A binder for this site on the pyridoxal phosphate homeostasis protein from Bacillota faces a mixed chemical problem. The surface is largely helical, with nonpolar side chains scattered among charged ones, and covering the former can strip water from the latter.

The target sequence is: MSIAENIARVRAELADAAREAGRRPEEILLVGASKMNGADACREAIAAGIDALGENRVQEMVKKLSENAYDGAPLHFIGHLQRNKVNKVVGHVSLIQSVGSLELLDEIEKTAARLELRQDILLEVNIGGEAAKSGFAPKDAVAAAEAALSREHVQVRGLMTIPPADADREANMRYFQEVHTLFVDINENLFHNELKYLSMGMSGDYADAVRAGATMVRVGTAIFGARDYTL

The starting design, a helical minibinder of 79 residues, is: LGEEIEEAKRQFLALLAKRRAGPISIGERKRHAELLRRIREFAENPDITAQQRRELLALQVEYADNAWEAYLRAQAANR

The two are predicted to dock like this:
């Protein structure tokens, strides 16, 4: 099936899940996770009305920027971001979803200040408690959200999570619900309910994520197909 | 440098003690967050001792624990 046909199918499934949850379909943003896909695939997704494209790797993003791959849609950074690569991302993306430590938050603040801009971010929550993964433990996400209130060049817009890959559906749904509860509580206590983004759900579980309160999903395989590692 | 570190620590600990005694304003929380940022910057300075660095990093842990305890108290009061 074409990229456009895949996007239409994913949108229909998101819309169904949103209505089942008593939510408006248009409040769900579809981010195309385009890693390992060329600039032409990105342009096809944009022409089909994707809400944003998301990139995981800085070097790939830089190359695709030089090819005008993202003209016509917002660009997000959704992968692991090393502090020494922050200068290549800030100023080129509308949202960094993967801010999982205070060290990274501070580096983004410093870089954005130097560039005289304000960078929108999401705080990444390590909801599964996996020691090898980045992301804030829930208590550290609360502290990070509070710490960000004093930052002039970083703006928290919500939370992001990637639950453990080995979770079954029931466990995965509990993780989504836990992050949603955390998002609601941080939003009420620190942000006057002005945060709009809860980014969770990918190709295998985006409908369940929407049912659990996601406002943004990151879909790669279901849109672009299997990745071609030979490119 | 040493005087700036000790002043930042004093102000940080004063707010931490106030937060342990009861709720503080959003403005005070923002000031505490700014003091934490300064503490973290000092902890990266190569000219401080290992003991000074450990003491500064311990304040970061205390901040996170206190913020979490305050969050849990607010949830209990609302539920």
């Amino acid at each position: 099936m074409s990229i456009a046909e895949n996007i239409a199918r994913v949108r229909a499934e998101l819309a169904d899940a949103a209505r089942e949850a008593g939510r408006r379909p248009e409040e769900i943003l579809l981010v195309g996770a385009s890693k390992m896909n060329g600039a032409d695939a990105c342009r096809e997704a944009i022409a089909a009305g994707i809400d944003a494209l998301g990139e995981n790797r800085v070097q790939e993003m830089v190359k695709k920027l030089s090819e005008n791959a993202y003209d016509g849609a917002p660009l997000h950074f959704i992968g692991h971001l090393q502090r020494n690569k922050v200068n290549k991302v800030v100023g080129h993306v509308s949202l960094i979803q993967s801010v999982g430590s205070l060290e990274l938050l501070d580096e983004i603040e410093k870089t954005a200040a130097r560039l005289e801009l304000r960078q929108d971010i999401l705080l990444e929550v390590n909801i599964g408690g996996e020691a090898a993964k980045s992301g804030f433990a829930p208590k550290d996400a609360v502290a990070a959200a509070e710490a960000a209130l004093s930052r002039e060049h970083v703006q928290v817009r919500g939370l992001m999570t990637i639950p453990p890959a080995d979770a079954d559906r029931e466990a995965n749904m509990r993780y989504f619900q836990e992050v949603h509860t955390l998002f609601v509580d941080i939003n009420e206590n620190l942000f006057h309910n002005e945060l709009k983004y809860l980014s969770m759900g990918m190709s295998g579980d985006y409908a369940d994520a929407v049912r659990a309160g996601a406002t943004m999903v990151r879909v790669g395989t279901a849109i672009f197909g299997a990745r071609d590692y030979t490119l | 440098l040493g005087e700036e570190i000790e002043e930042a620590k004093r102000q940080f600990l004063a707010l931490l003690a106030k937060r342990r005694a009861g709720p503080i304003s959003i403005g005070e929380r923002k000031r505490h967050a700014e003091l934490l940022r300064r503490i973290r910057e000092f902890a990266e300075n190569p000219d401080i001792t290992a003991q000074q660095r450990r003491e500064l990093l311990a304040l970061q842990v205390e901040y996170a624990d206190n913020a979490w305890e305050a969050y849990l108290r607010a949830q209990a009061a609302n539920r």

All structures and outcomes here are computed predictions, plausible but not verified by measurement. Each mutant is compared with its parent, the best design up to that point. Residues numbered above 100 belong to the target, and the rest to the binder.

## Mutant 1: Q60Y

Problem: After Q60Y, does the binder hold the target more or less avidly?

Solution: Apparently neither; predicted binding is about the same. Gln60 in helix 3 only grazes target Leu102, whereas tyrosine packs against it and hydrogen bonds to Asp140. The added contacts bring no clear benefit, and the parent stays.

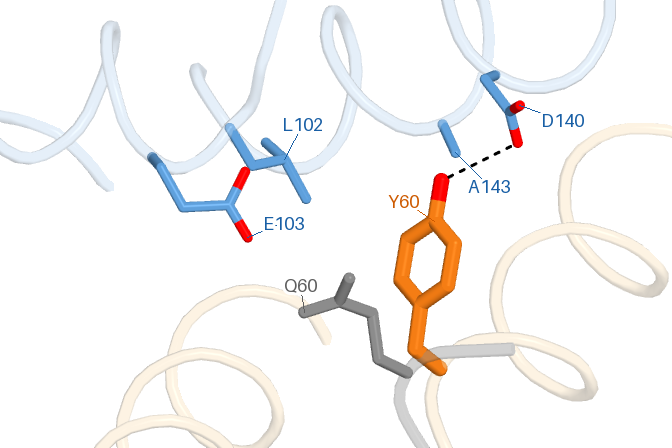
Q60Y is shown near target Leu102 and Asp140, with the old side chain gray, the new one orange and target residues blue. Only one of the repeated predictions is pictured each time, with dashes for its possible hydrogen bonds; the text goes by what most predictions agree on, which may be fewer bonds.

## Mutant 2: K30L and D65W

Problem: With K30L and D65W together, does binding go down?

Solution: Yes, it is predicted to go down. In the parent, Lys30 in helix 2 rests on target Leu149, and Asp65 in helix 3 forms a salt bridge with Lys139. The mutant cannot be placed reliably on the target. Losing the charge pair may contribute, but the two changes cannot be judged separately, and neither is kept.

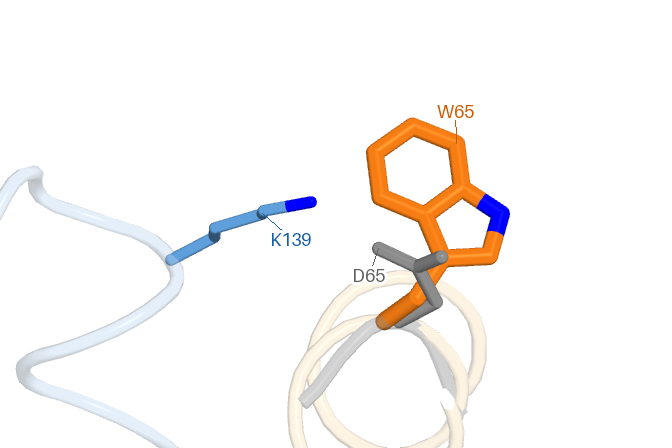
D65W is shown near target Lys139, with the mutant laid onto the parent's pose.

## Mutant 3: Q60V

Problem: Would Q60V make this binder worse or better?

Solution: Worse, by prediction. Gln60 lightly touches target Leu102, and the valine mutant's position is uncertain. Since tyrosine is tolerated here, the trouble may be that valine branches close to the backbone and suits a helix poorly. Gln60 stays.

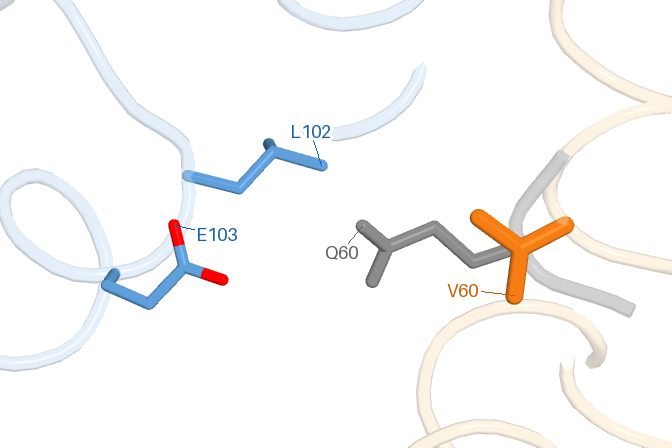
Q60V is shown with target Leu102 and Glu103.

## Mutant 4: A74E and Q75R

Problem: Do A74E and Q75R reduce the binder's affinity?

Solution: No, they raise the predicted affinity, and both are carried forward. Near the end of helix 3, Ala74 has no steady partner, while glutamate reaches target Asn189, packing against it and forming a hydrogen bond. Gln75 rests on Asp185, whereas arginine only brushes Thr181 and Asp185. The new hydrogen bond is a tempting explanation, but this pair does not isolate it.

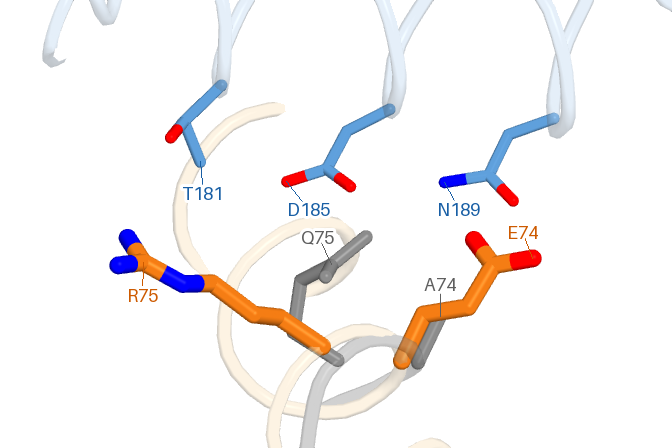
A74E and Q75R are shown with target Thr181, Asp185 and Asn189.

## Mutant 5: R19P

Problem: Could R19P cost the binder some of its grip?

Solution: Yes, the modelled grip loosens greatly. Arg19 in helix 1 forms a salt bridge with target Glu146, and the mutant has no dependable bound arrangement. Proline removes the charge and lacks the backbone hydrogen that a helix uses for bonding, so both contact and fold may suffer. Arg19 stays.

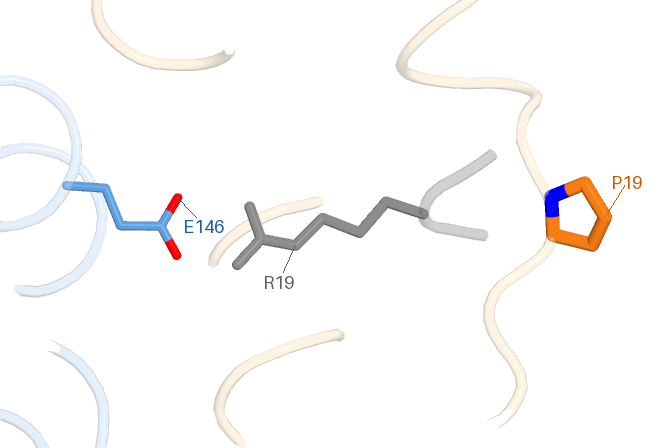
R19P is shown near target Glu146, with the mutant laid onto the parent's pose.

## Mutant 6: Y63L

Problem: Does Y63L damage the interface?

Solution: Yes, binding is expected to suffer badly. Tyr63 in helix 3 lies against target Ala143 and hydrogen bonds to Glu146. The mutant's placement is unresolved, plausibly because leucine offers neither the flat ring nor the hydroxyl. The parent stands.

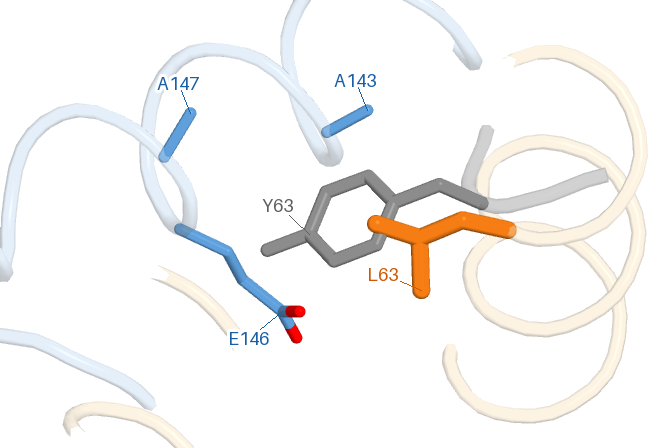
Y63L is shown with target Ala143, Glu146 and Ala147, with the mutant laid onto the parent's pose.

## Mutant 7: R40Y

Problem: After R40Y, is binding more or less avid?

Solution: Far less avid, the model suggests. Arg40 in helix 2 packs against target Leu102 and forms salt bridges with Glu103 and Asp106, although it sits near the like charge of Arg151. With tyrosine, no convincing complex emerges. Pairing with the acidic patch probably outweighs any repulsion, and Arg40 stays.

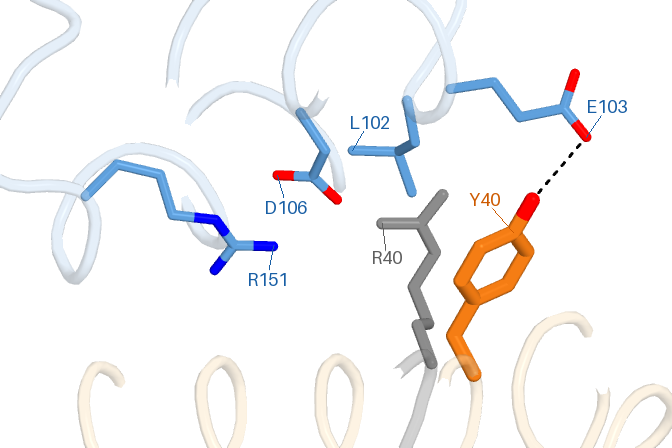
R40Y is shown with target Leu102, Glu103, Asp106 and Arg151.

## Mutant 8: Y63M

Problem: Does binding go down after Y63M?

Solution: Yes, predicted binding falls sharply, and the change is dropped. Methionine is flexible but cannot reproduce the ring on target Ala143 or the hydrogen bond to Glu146, and its own contacts are uncertain. Together with the leucine result, this suggests that nonpolar bulk alone is insufficient here.

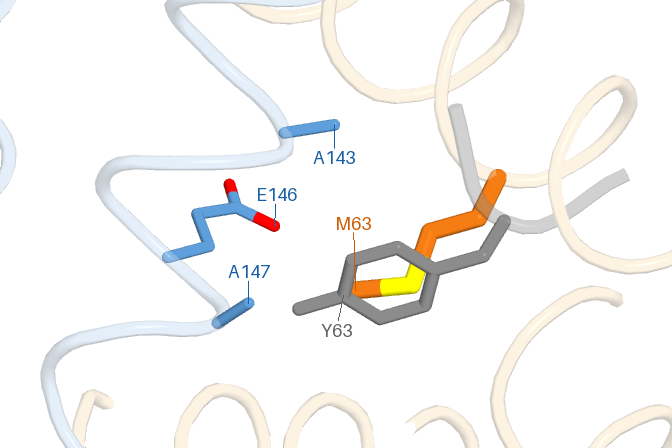
Y63M is shown with target Ala143, Glu146 and Ala147.

## Mutant 9: A67L

Problem: Hypothetically, would A67L make binding worse or better?

Solution: Worse, in the model. Ala67 in helix 3 sits against target Ala143, and two such small side chains let helices approach closely. Leucine probably crowds that junction, though the mutant cannot be positioned well enough to tell. Ala67 stays.

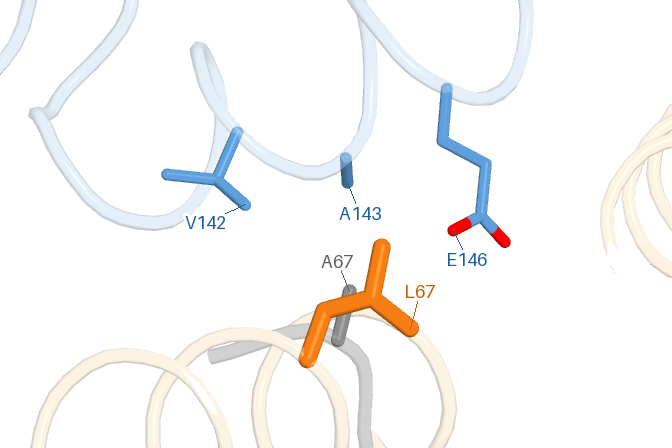
A67L is shown with target Val142, Ala143 and Glu146.

## Mutant 10: I26M

Problem: Does I26M reduce affinity for the target?

Solution: No, it raises the computed affinity, and this mutant becomes the parent. Ile26 in helix 2 only skims target Leu149 and Leu190, while methionine settles against Leu190, perhaps because its unbranched chain reaches farther. Binder Tyr63 also trades its hydrogen bond with Glu146 for one with the backbone of Ala147.

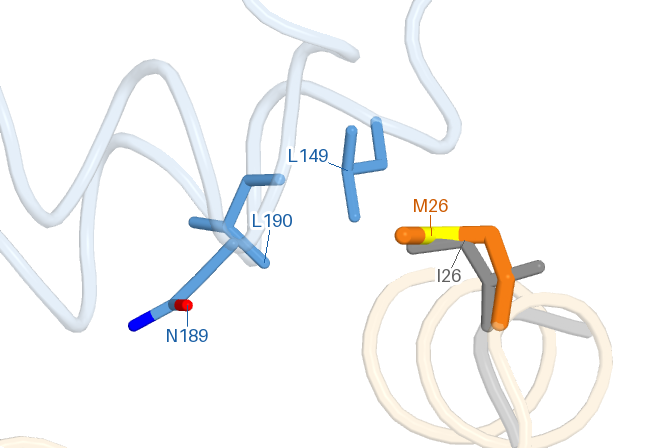
I26M is shown with target Leu149, Asn189 and Leu190.

## Mutant 11: R19K

Problem: Could R19K loosen the binder's grip?

Solution: No, the predicted grip stays much as before. Lysine preserves the salt bridge with target Glu146, suggesting that either positive side chain serves. Elsewhere, binder Arg29 exchanges its hydrogen bond to the Asn189 backbone for a salt bridge with Glu146, and Tyr63 gains packing against Ala147. The parent keeps Arg19.

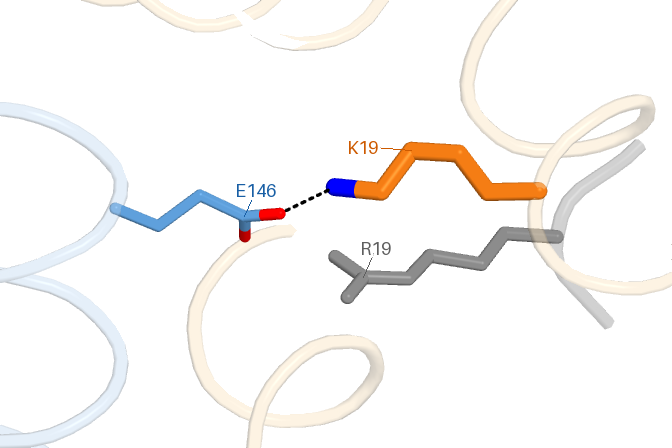
R19K is shown with target Glu146.

## Mutant 12: R29K

Problem: Is the interface damaged by R29K?

Solution: No, binding is predicted to benefit greatly, and the change is kept. Arg29 in helix 2 hydrogen bonds to the backbone of target Asn189 and leans on Leu190. Lysine retains only the Leu190 contact, and binder Ala67 loses its packing against Ala143. These contacts do not explain the gain.

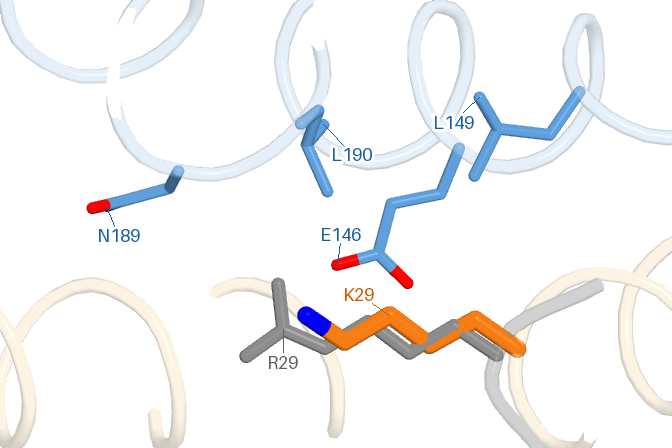
R29K is shown with target Glu146, Leu149, Asn189 and Leu190.

## Mutant 13: R19M and K29A

Problem: After R19M and K29A, does the binder hold on more or less avidly?

Solution: Much less avidly, by prediction, and neither change is kept. Methionine cannot replace the salt bridge from Arg19 to target Glu146, and alanine lacks the long chain that Lys29 lays on Leu190. No trustworthy binding geometry results, and either loss, or both, could be responsible.

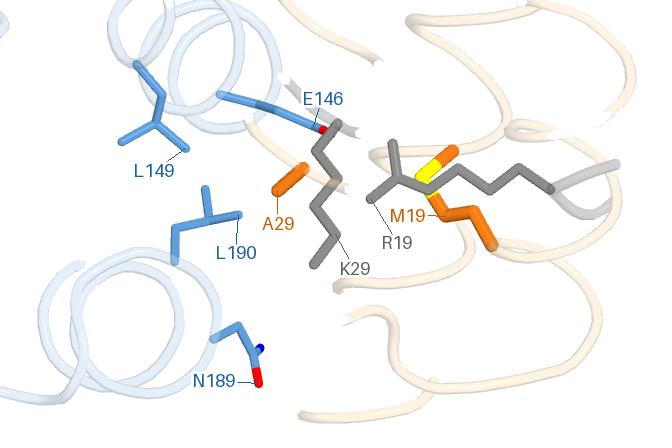
R19M and K29A are shown with target Glu146, Leu149, Asn189 and Leu190.

## Mutant 14: H32L

Problem: With H32L, does binding go down?

Solution: No, predicted binding goes up markedly, making this the new parent. His32 in helix 2 has no steady target contact, and leucine only grazes Glu146. However, binder Lys29 shifts from Leu190 to Glu146, the Ala33 backbone gains a hydrogen bond to Ser150, and Tyr63 regains its bond to Glu146. Leucine favors helices, so it may act indirectly by steadying helix 2.

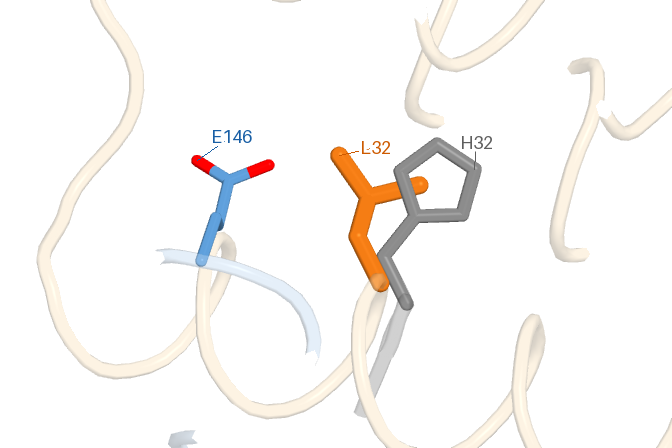
H32L is shown with target Glu146.

## Mutant 15: W68D

Problem: Would W68D leave the binder worse or better at binding?

Solution: Far worse, the model predicts. Trp68 in helix 3 covers target Pro138, Lys139 and Val142. Aspartate touches only Lys139, and binder Asp65 loses its salt bridge to that lysine. A small charged group seems a poor substitute for a broad nonpolar ring, even beside an opposite charge. Trp68 stays.

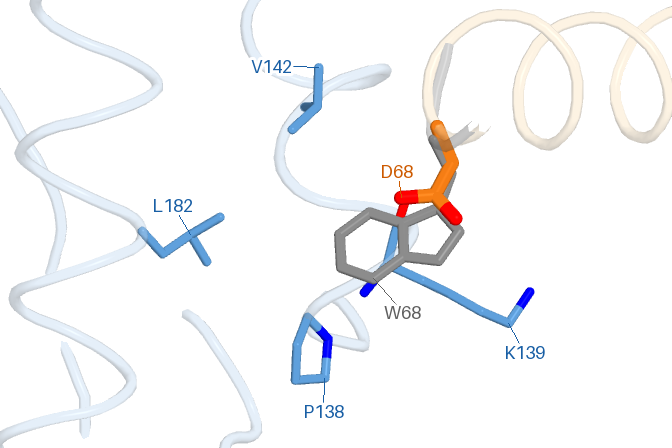
W68D is shown with target Pro138, Lys139, Val142 and Leu182.

## Mutant 16: E74L

Problem: Does E74L reduce the binder's affinity?

Solution: No, it leaves the expected affinity about as it is. Leucine replaces the hydrogen bond from Glu74 to target Asn189 with packing, while binder Lys29 gains a hydrogen bond to Asn189. The original bond therefore seems dispensable or compensated. The parent is retained.

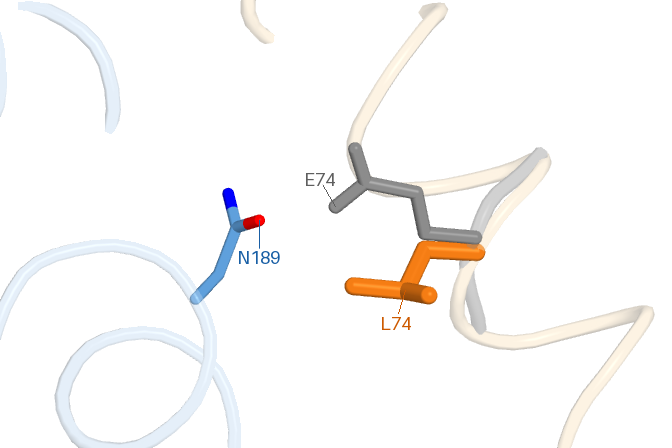
E74L is shown with target Asn189.

## Mutant 17: E74N

Problem: Could E74N cost the binder some grip?

Solution: No, the modelled grip is essentially unchanged. Asparagine hydrogen bonds to target Asn189 as glutamate does, which suggests that this neutral partner does not need a negative charge opposite it. Glu74 stays.

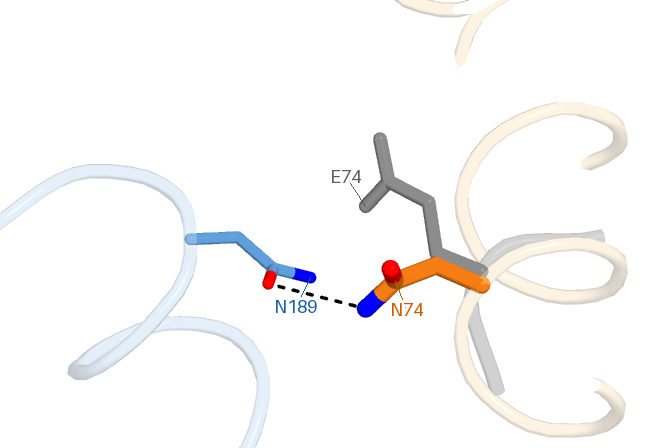
E74N is shown with target Asn189.

## Mutant 18: Y71K

Problem: Does Y71K harm the interface?

Solution: Yes, predicted binding suffers severely, and the change is dropped. Tyr71 in helix 3 lies against target Val142, Leu182 and Asp185 and hydrogen bonds to Asp185. Lysine could in principle pair with that aspartate, but the mutant finds no reliable placement. Losing the ring and bringing charge toward nonpolar side chains are likely causes.

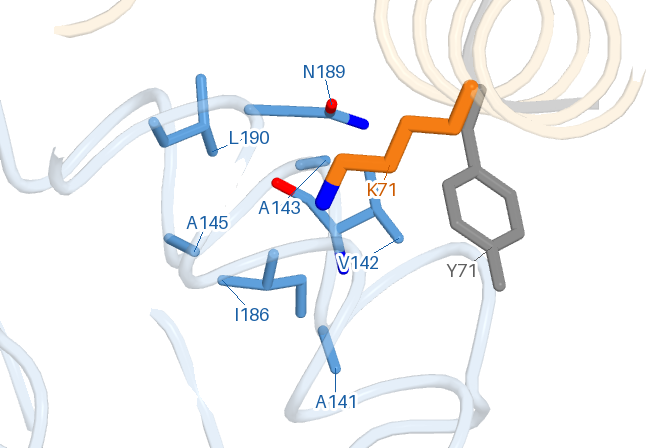
Y71K is shown near target Val142, Ala145, Ile186 and Asn189, with the mutant laid onto the parent's pose.

## What this target wants

The best design is mutant 14, which carries I26M, R29K, H32L, A74E and Q75R. It is predicted to bind far better than the start, with a confidently modelled interface.

Its sequence is: LGEEIEEAKRQFLALLAKRRAGPISMGEKKRLAELLRRIREFAENPDITAQQRRELLALQVEYADNAWEAYLRERAANR

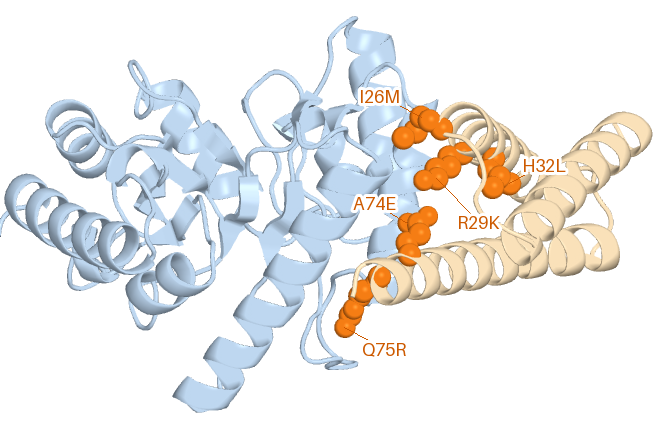
The whole final complex is shown with the target pale blue, the binder pale orange and the side chains that differ from the start as orange spheres.

The predictions favor an aromatic face on binder helix 3. Trp68 covers target Pro138, Lys139 and Val142, while Tyr63 and Tyr71 combine ring packing with hydrogen bonds to Glu146 and Asp185, respectively. Among them, position 67 does better small. Around this face they favor complementary charges: arginine or lysine at 19 for Glu146, arginine at 40 for Glu103 and Asp106, and possibly aspartate at 65 for Lys139.

On helix 2, they favor methionine at 26 against target Leu190, lysine at 29 and leucine at 32, although direct contacts explain little of the last two gains. Glu74 and Arg75 help as a pair, with leucine or asparagine serving about equally at 74. The predictions argue against replacing the aromatic rings with aliphatic or charged side chains, removing the positive charges that face acidic target residues, and placing proline at 19, valine at 60 or leucine at 67.